How does a small protein get a grip on a surface where greasy side chains, acidic groups and exposed backbone lie side by side? Covering the hydrocarbon is generally rewarded, but every polar group stripped of its water needs a new partner. That was the problem posed by this site on a type II toxin-antitoxin system VapC family toxin from Actinomycetaceae.

The target's sequence was: MLLYFDTSAIVKLMRDEAETAALHRFMQSEPNIYFTCDLSRTEIGRVAIRQQLDPAIVAQTVGVFDILTLDTETYNQAASLLHPFLRSLDAIHLASALELGSELDGVVTYDDRMREAAHDCGLQVFSPR

The starting design, a helical minibinder of 69 residues, was: MTFYERLSELKAKNGKVTMKQLEDALQASFNDSQQDLADRGITDPSDLFSARMTFQLSVRRAVKKVVRN

In silico complex, binder last:
Amino acid sequence: MLLYFDTSAIVKLMRDEAETAALHRFMQSEPNIYFTCDLSRTEIGRVAIRQQLDPAIVAQTVGVFDILTLDTETYNQAASLLHPFLRSLDAIHLASALELGSELDGVVTYDDRMREAAHDCGLQVFSPR
Amino acid sequence: MTFYERLSELKAKNGKVTMKQLEDALQASFNDSQQDLADRGITDPSDLFSARMTFQLSVRRAVKKVVRN
């Protein structure tokens, strides 16, 4: 599958959380290609500082993702999404995922607002637990 | 045969790699990786996940070098 991960999902790969084992099993069930966007670099960096995560583990985890660049069209699409309670960062993630088009098989997220907005856009959503 | 080698052969032969060819090569390489882990008797969940992340890193590198260059 071609899968887009937002930061809420990627963080579970960098440390042991309640959902981490289920996420590992989901990722092991079939061959996948993983995507995220440049925003995740910033968000992960902030989490790593706050929680004093090992930089080597952070780099290794990020390294398995194909990083989508953010451009003006991405930001404009994010601004135009019709979900009034979708936060700006989540809107950027969703816009980036939508740029993958019909080849995208789903979004992996644990954020309730992102999940709801992605469903409303017709995307399959995964939150293994 | 590694995933990189499979993609490189497809590109050399056809000039490009289609999404179908990419998916087929990925599945074949995944199956080989799973068989190798089984042959080596690796069963610990932490070791299995580490091996999967190593496999995924090799996939990302090969796609970047052969397909997206």

All the binding outcomes here came from computation, as did the structures, and none was measured. A script made each design by editing the best one so far, which I'll call the incumbent.

The first design put valine in place of Leu26, in the binder's second helix, and predicted binding was reduced. Neither it nor the start could be placed reliably on the target, so there were no contacts to explain why.

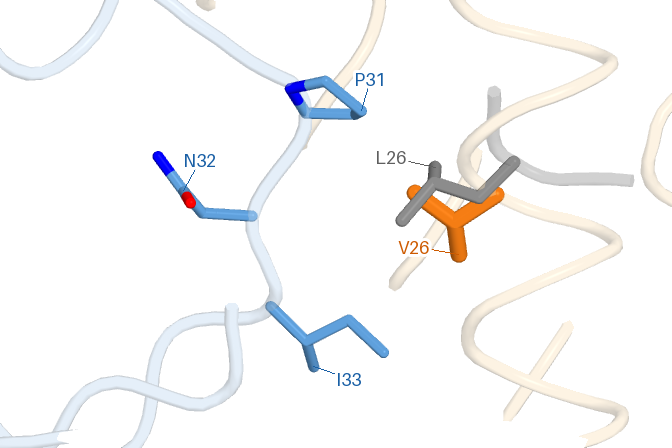
Valine (orange) in place of the binder's Leu26 (gray), with target residues Pro31, Asn32 and Ile33 in blue. Only one of the repeated predictions is pictured each time, with dashes for its possible hydrogen bonds; the text counts only contacts that most of the models share.

Valine in place of Phe30, one turn along, was computed to be unfavorable. A broad aromatic ring had given way to a small branched group, but with the binding geometry still uncertain, I can't say what that ring had touched.

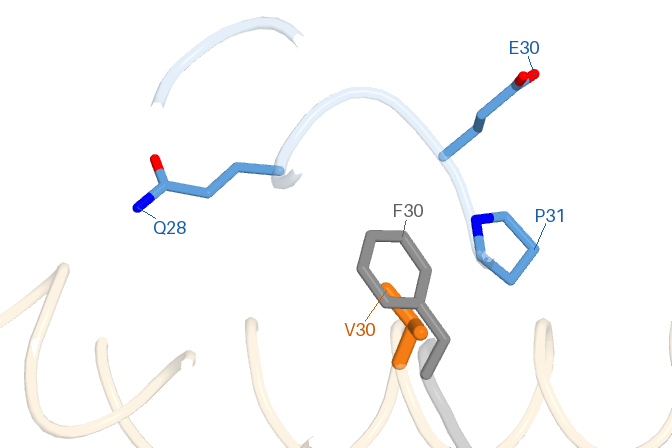
Valine in place of Phe30, with the target's Gln28, Glu30 and Pro31.

With lysine in place of Met19, also in the second helix, predicted affinity increased. The binder now took up a well-defined position, in which Lys19 formed a salt bridge with the target's Asp105, lay against its Glu103 and hydrogen-bonded to that residue's backbone. A positive charge plausibly suited this acidic patch better than neutral methionine had. This design became the incumbent.

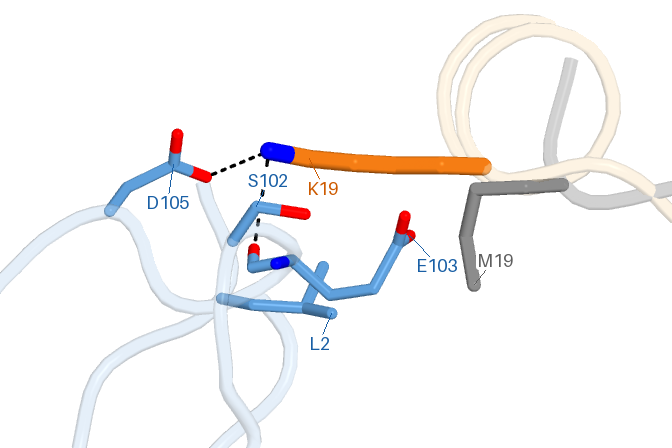
Lysine in place of Met19, with the target's Leu2, Ser102, Glu103 and Asp105.

In the third helix, glutamine in place of Val59 was predicted to destabilize the complex greatly. The valine had only grazed the target's Asn32 and Ile33, yet the variant had no dependable placement. Such light contacts did not account for so large a loss.

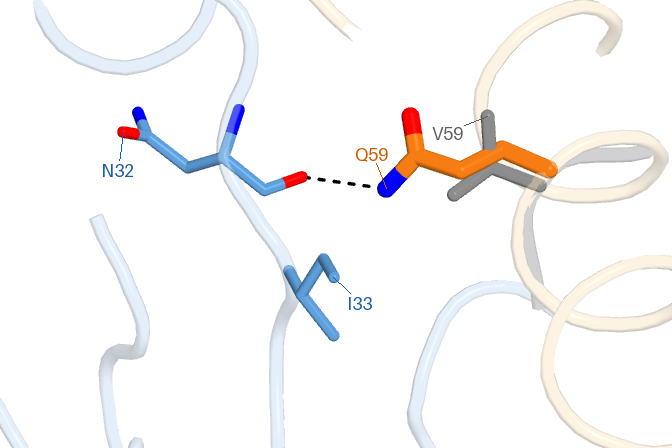
Glutamine in place of Val59, with the target's Asn32 and Ile33.

Leucine in place of Phe49, earlier in that helix, left predicted binding essentially unchanged. The phenylalanine had rested on the target's His24, while leucine just brushed His24 and Gln28, suggesting that the ring's contact had been worth little. The incumbent kept Phe49.

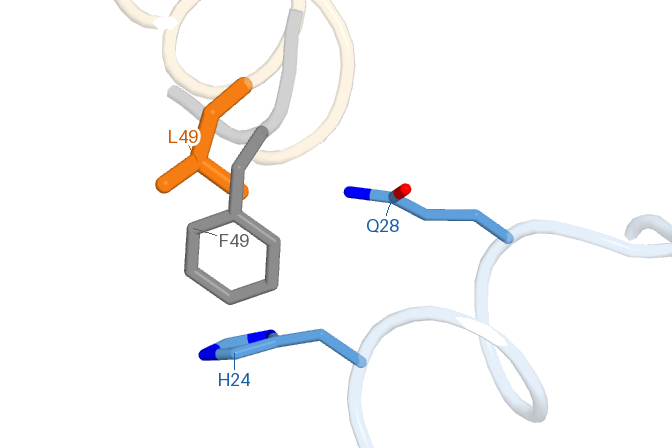
Leucine in place of Phe49, with the target's His24 and Gln28.

Next came tryptophan in place of Gln56, midway along the third helix, and predicted affinity decreased. Glutamine had hydrogen-bonded to the backbone of the target's Asn32 while nestling against its Tyr34 and Val64. The variant's position was unresolved, but a bulky indole probably could not reproduce that arrangement.

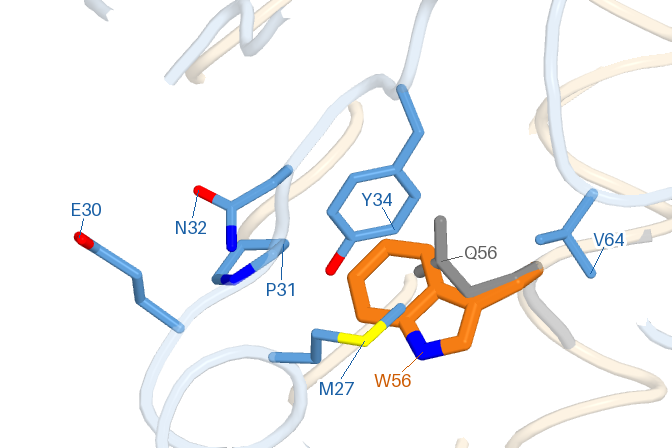
Tryptophan in place of Gln56, with target residues including Met27, Asn32, Tyr34 and Val64.

One design combined alanine in place of Phe49 with valine in place of Arg68, and it was predicted to diminish binding sharply. These edits removed the ring that met the target's His24 and the charge that paired with its Asp66, at opposite ends of the third helix. No clear binding mode remained, and the blame could not be divided between them.

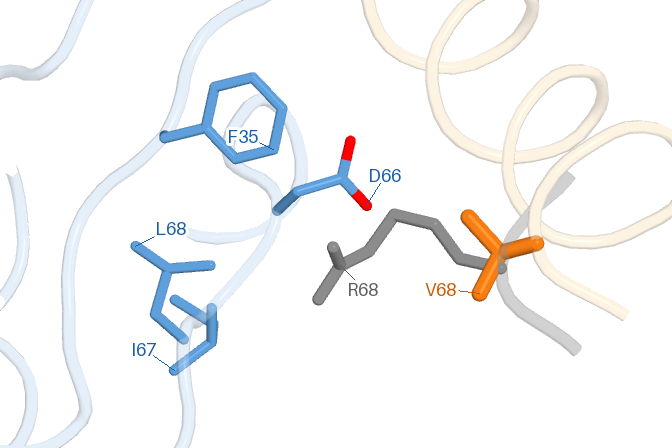
Valine in place of Arg68, with the target's Phe35, Asp66, Ile67 and Leu68.

Isoleucine in place of Leu26 was computed to be strongly unfavorable. In the incumbent, leucine lay across the target's Pro31, Asn32 and Ile33; with its isomer, the binder could not be positioned with confidence. Isoleucine and the earlier valine both branch next to the backbone, which may have spoiled the fit or strained the helix.

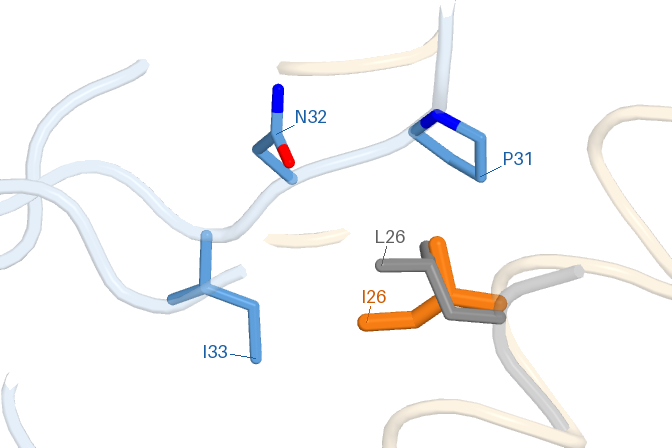
Isoleucine in place of Leu26, with the target's Pro31, Asn32 and Ile33.

With aspartate in place of Ser46, near the start of the third helix, predicted affinity stayed about the same. Neither side chain made lasting contact with the target. Nearby, the binder's Arg52 exchanged a hydrogen bond to the backbone of the target's Gln28 for one to its Tyr34, apparently an even trade. The edit was not kept.

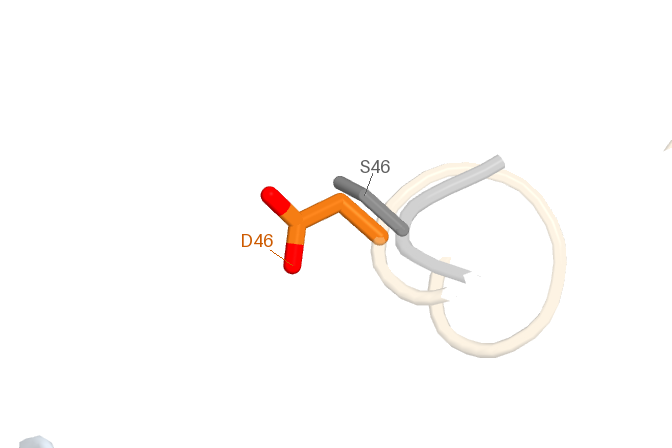
Aspartate in place of Ser46, with no target residue near enough to be drawn.

Tryptophan in place of Leu57, together with glutamate in place of Val59, was predicted to destabilize the complex. Leucine had covered the target's Gly63, and valine had skimmed its Asn32 and Ile33. The added bulk or the added charge could have been responsible, and there was no trustworthy structure to decide between them.

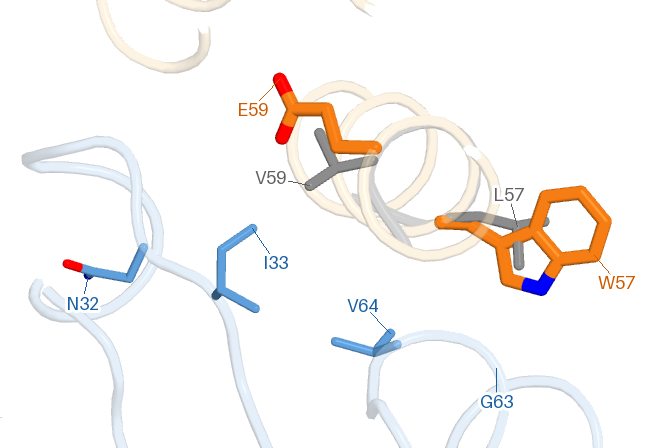
Tryptophan in place of Leu57 and glutamate in place of Val59, with the target's Asn32, Ile33, Gly63 and Val64.

Another pairing put tryptophan in place of Leu26 and isoleucine in place of Arg52, and predicted binding was greatly reduced. Gone were the leucine that fitted the target's Pro31 to Ile33 stretch and the third-helix arginine that hydrogen-bonded to its backbone at Met27, Gln28 and Glu30. The complex became ill-defined. Earlier results made position 26 a suspect, though this design did not isolate it.

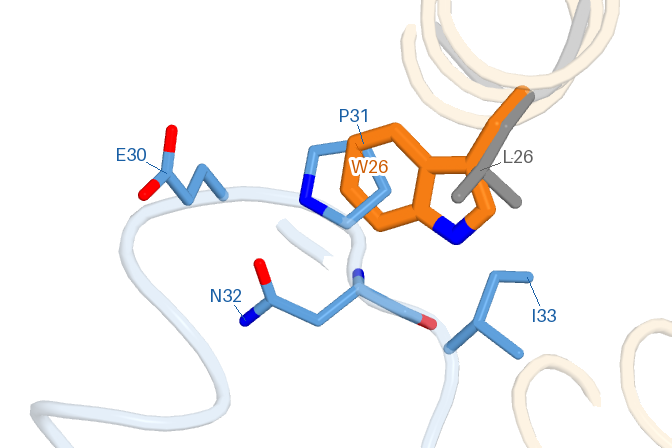
Tryptophan in place of Leu26, overlaid on the earlier design's pose, with the target's Glu30, Pro31, Asn32 and Ile33.

What about valine in place of Phe55, in the third helix? Predicted affinity decreased steeply. The ring's glancing contact with the target's Pro31 hardly explained that, or why the binder lost its settled position. Perhaps the phenylalanine had braced the binder's own helices.

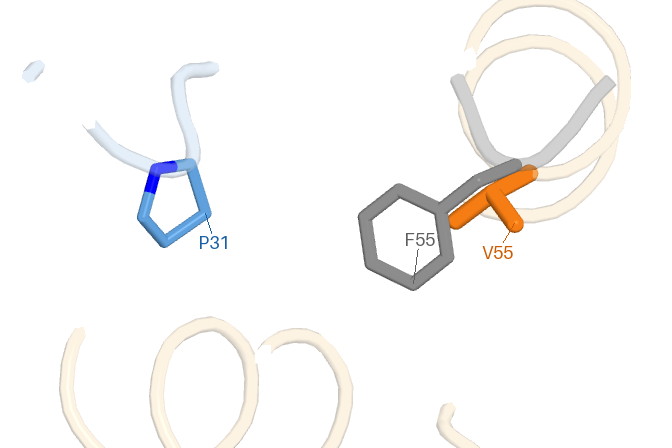
Valine in place of Phe55, with the target's Pro31.

Arginine in place of Lys19 was predicted to diminish binding. It preserved the links to the target's Asp105 and Glu103 backbone, added a salt bridge to Glu103 and reached Leu2. Elsewhere, the binder's Phe30 met the target's Glu30, but Arg52 lost its bond to the target's Gln28, and Arg68 stopped packing against the target's Asp66. The larger charged group may have shifted the binder, with distant costs outweighing local gains.

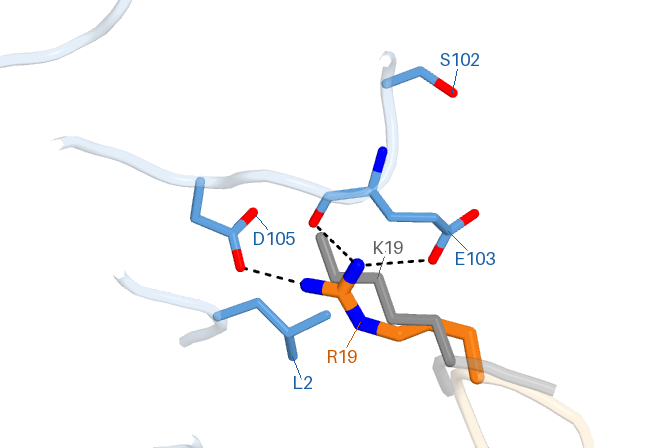
Arginine in place of Lys19, with the target's Leu2, Ser102, Glu103 and Asp105.

Phenylalanine in place of Gln56 was computed to be unfavorable. The ring sat against the target's Met27, Tyr34 and Val64 but could not hydrogen-bond to its Asn32. Although the binder's Phe30 again picked up the target's Glu30, Arg52 lost its bonds to the target's backbone. The extra packing seemed a poor return for those polar contacts.

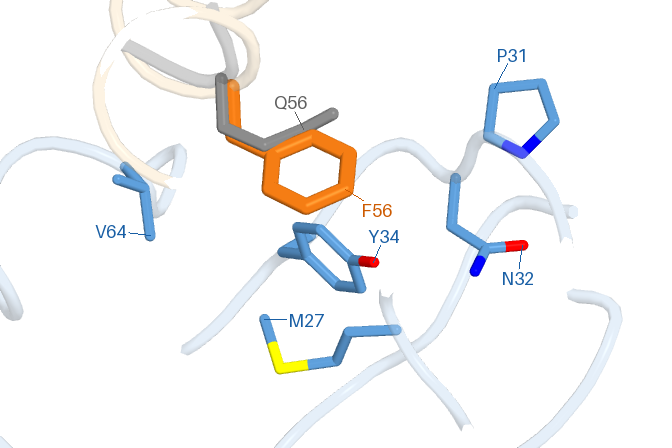
Phenylalanine in place of Gln56, with the target's Met27, Pro31, Asn32, Tyr34 and Val64.

With asparagine in place of Gln56, predicted binding was reduced. This amide, one methylene shorter, still touched the target's Val64 but missed Tyr34 and the Asn32 backbone, and the binder's Arg52 let go of the target's Glu30. Taken with the aromatic variants, this suggested that position 56 needed both glutamine's amide and its reach.

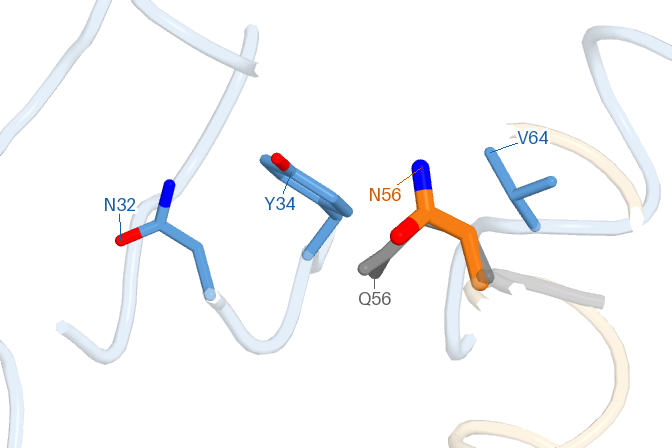
Asparagine in place of Gln56, with the target's Asn32, Tyr34 and Val64.

Back in the second helix, arginine in place of Glu23 was predicted to destabilize the complex. Glutamate had sat near the like charge of the target's Asp105, and arginine turned that repulsion into a salt bridge, while the binder's Lys19 gained a bond to the target's Ser102 backbone. But position 23 gave up its hydrogen bond to the backbone of the target's Met1, as did Arg52 to that of Gln28. Those losses may have mattered more than matching the charges.

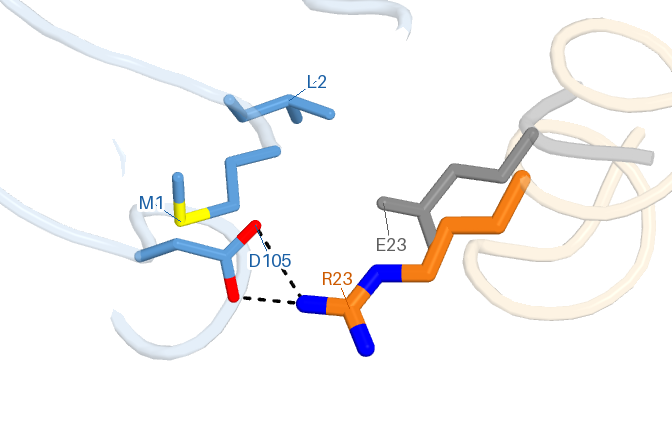
Arginine in place of Glu23, with the target's Met1, Leu2 and Asp105.

Alanine in place of Arg60, in the third helix, was predicted to boost binding. Alanine retained contact with the target's Val64 and forfeited a hydrogen bond to its Phe65 backbone, so the contacts alone offered no explanation. Possibly it helped that alanine favors helices and has no long, flexible chain to immobilize. The new incumbent carried Lys19 and Ala60.

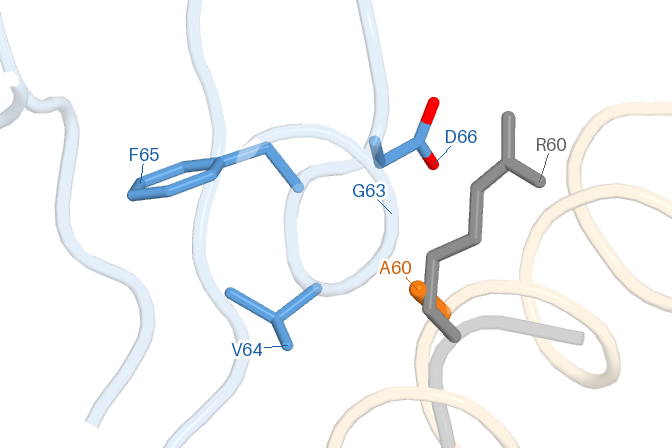
Alanine in place of Arg60, with the target's Gly63, Val64, Phe65 and Asp66.

With leucine in place of Arg52, predicted affinity increased. Arginine's hydrogen bonds to the target's backbone gave way to packing against its Met27 and Gln28, while the binder's Val63 slipped off the target's Ile33. Leucine may have covered this spot without the cost of pulling a charge out of water, a cost that designs keeping arginine but losing its bonds could still have paid. The edit was carried forward.

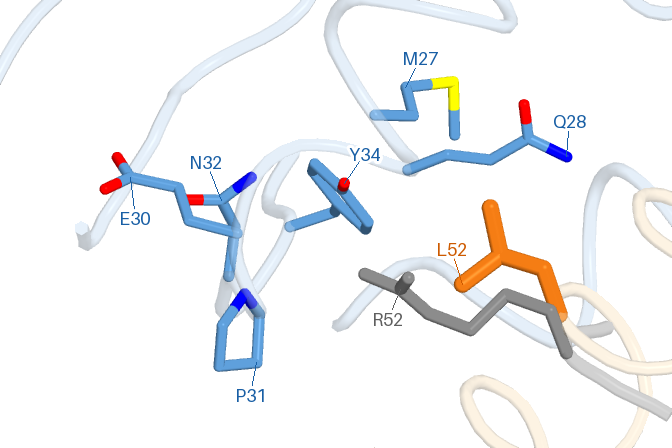
Leucine in place of Arg52, with target residues including Met27, Gln28, Glu30 and Tyr34.

Then came tryptophan in place of Phe49 along with alanine in place of Leu57, and predicted binding was improved. Where phenylalanine had met only the target's His24, the indole spread over Leu13, His24, Met27 and Gln28. Ala57 merely skirted the target's Gly63 and Val64, where leucine had pressed on Gly63. The binder's Ala60 moved from the target's Val64 to its Phe65, and Val63 regained the target's Ile33. The broader ring was an appealing explanation, but neither edit was tested alone. Both were kept.

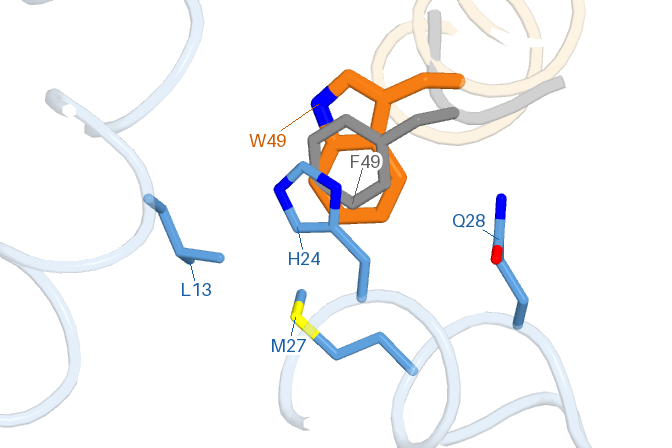
Tryptophan in place of Phe49, with the target's Leu13, His24, Met27 and Gln28.

That design was the best of the series, with predicted binding far better than at the start. It carried Lys19, Trp49, Leu52, Ala57 and Ala60, and its sequence was: MTFYERLSELKAKNGKVTKKQLEDALQASFNDSQQDLADRGITDPSDLWSALMTFQASVARAVKKVVRN

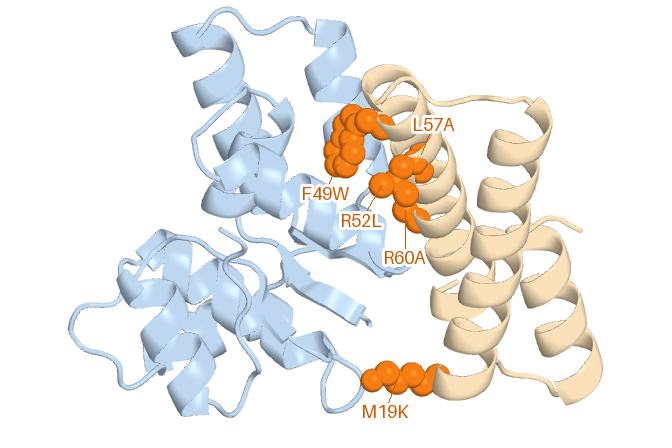
The whole final complex, with the target in pale blue, the binder in pale orange and the side chains that differ from the start as orange spheres.

So what did this target want from a binder? On the second helix, the predictions favored lysine at 19 facing the target's acidic Glu103 and Asp105, glutamate at 23 bonding to its Met1 backbone, and leucine at 26 against its Pro31 to Ile33 stretch, flanked by the binder's Leu22, Gln27 and Phe30. On the third, they favored glutamine at 56 to reach the target's Asn32 backbone, nonpolar leucine at 52, small alanine at 60 and, as a pair, broad tryptophan at 49 with alanine at 57. The binder's Met53 and Val63 added packing, and its Arg68 paired with the target's Asp66.

The predictions argued against branching next to the backbone at 26, an aromatic ring or shorter amide at 56, arginine at 19 or 23, valine at 30 or 55, and a polar side chain at 59. Above all, they favored the fit of the whole interface over any added salt bridge, and they counseled care even with residues that scarcely met the target.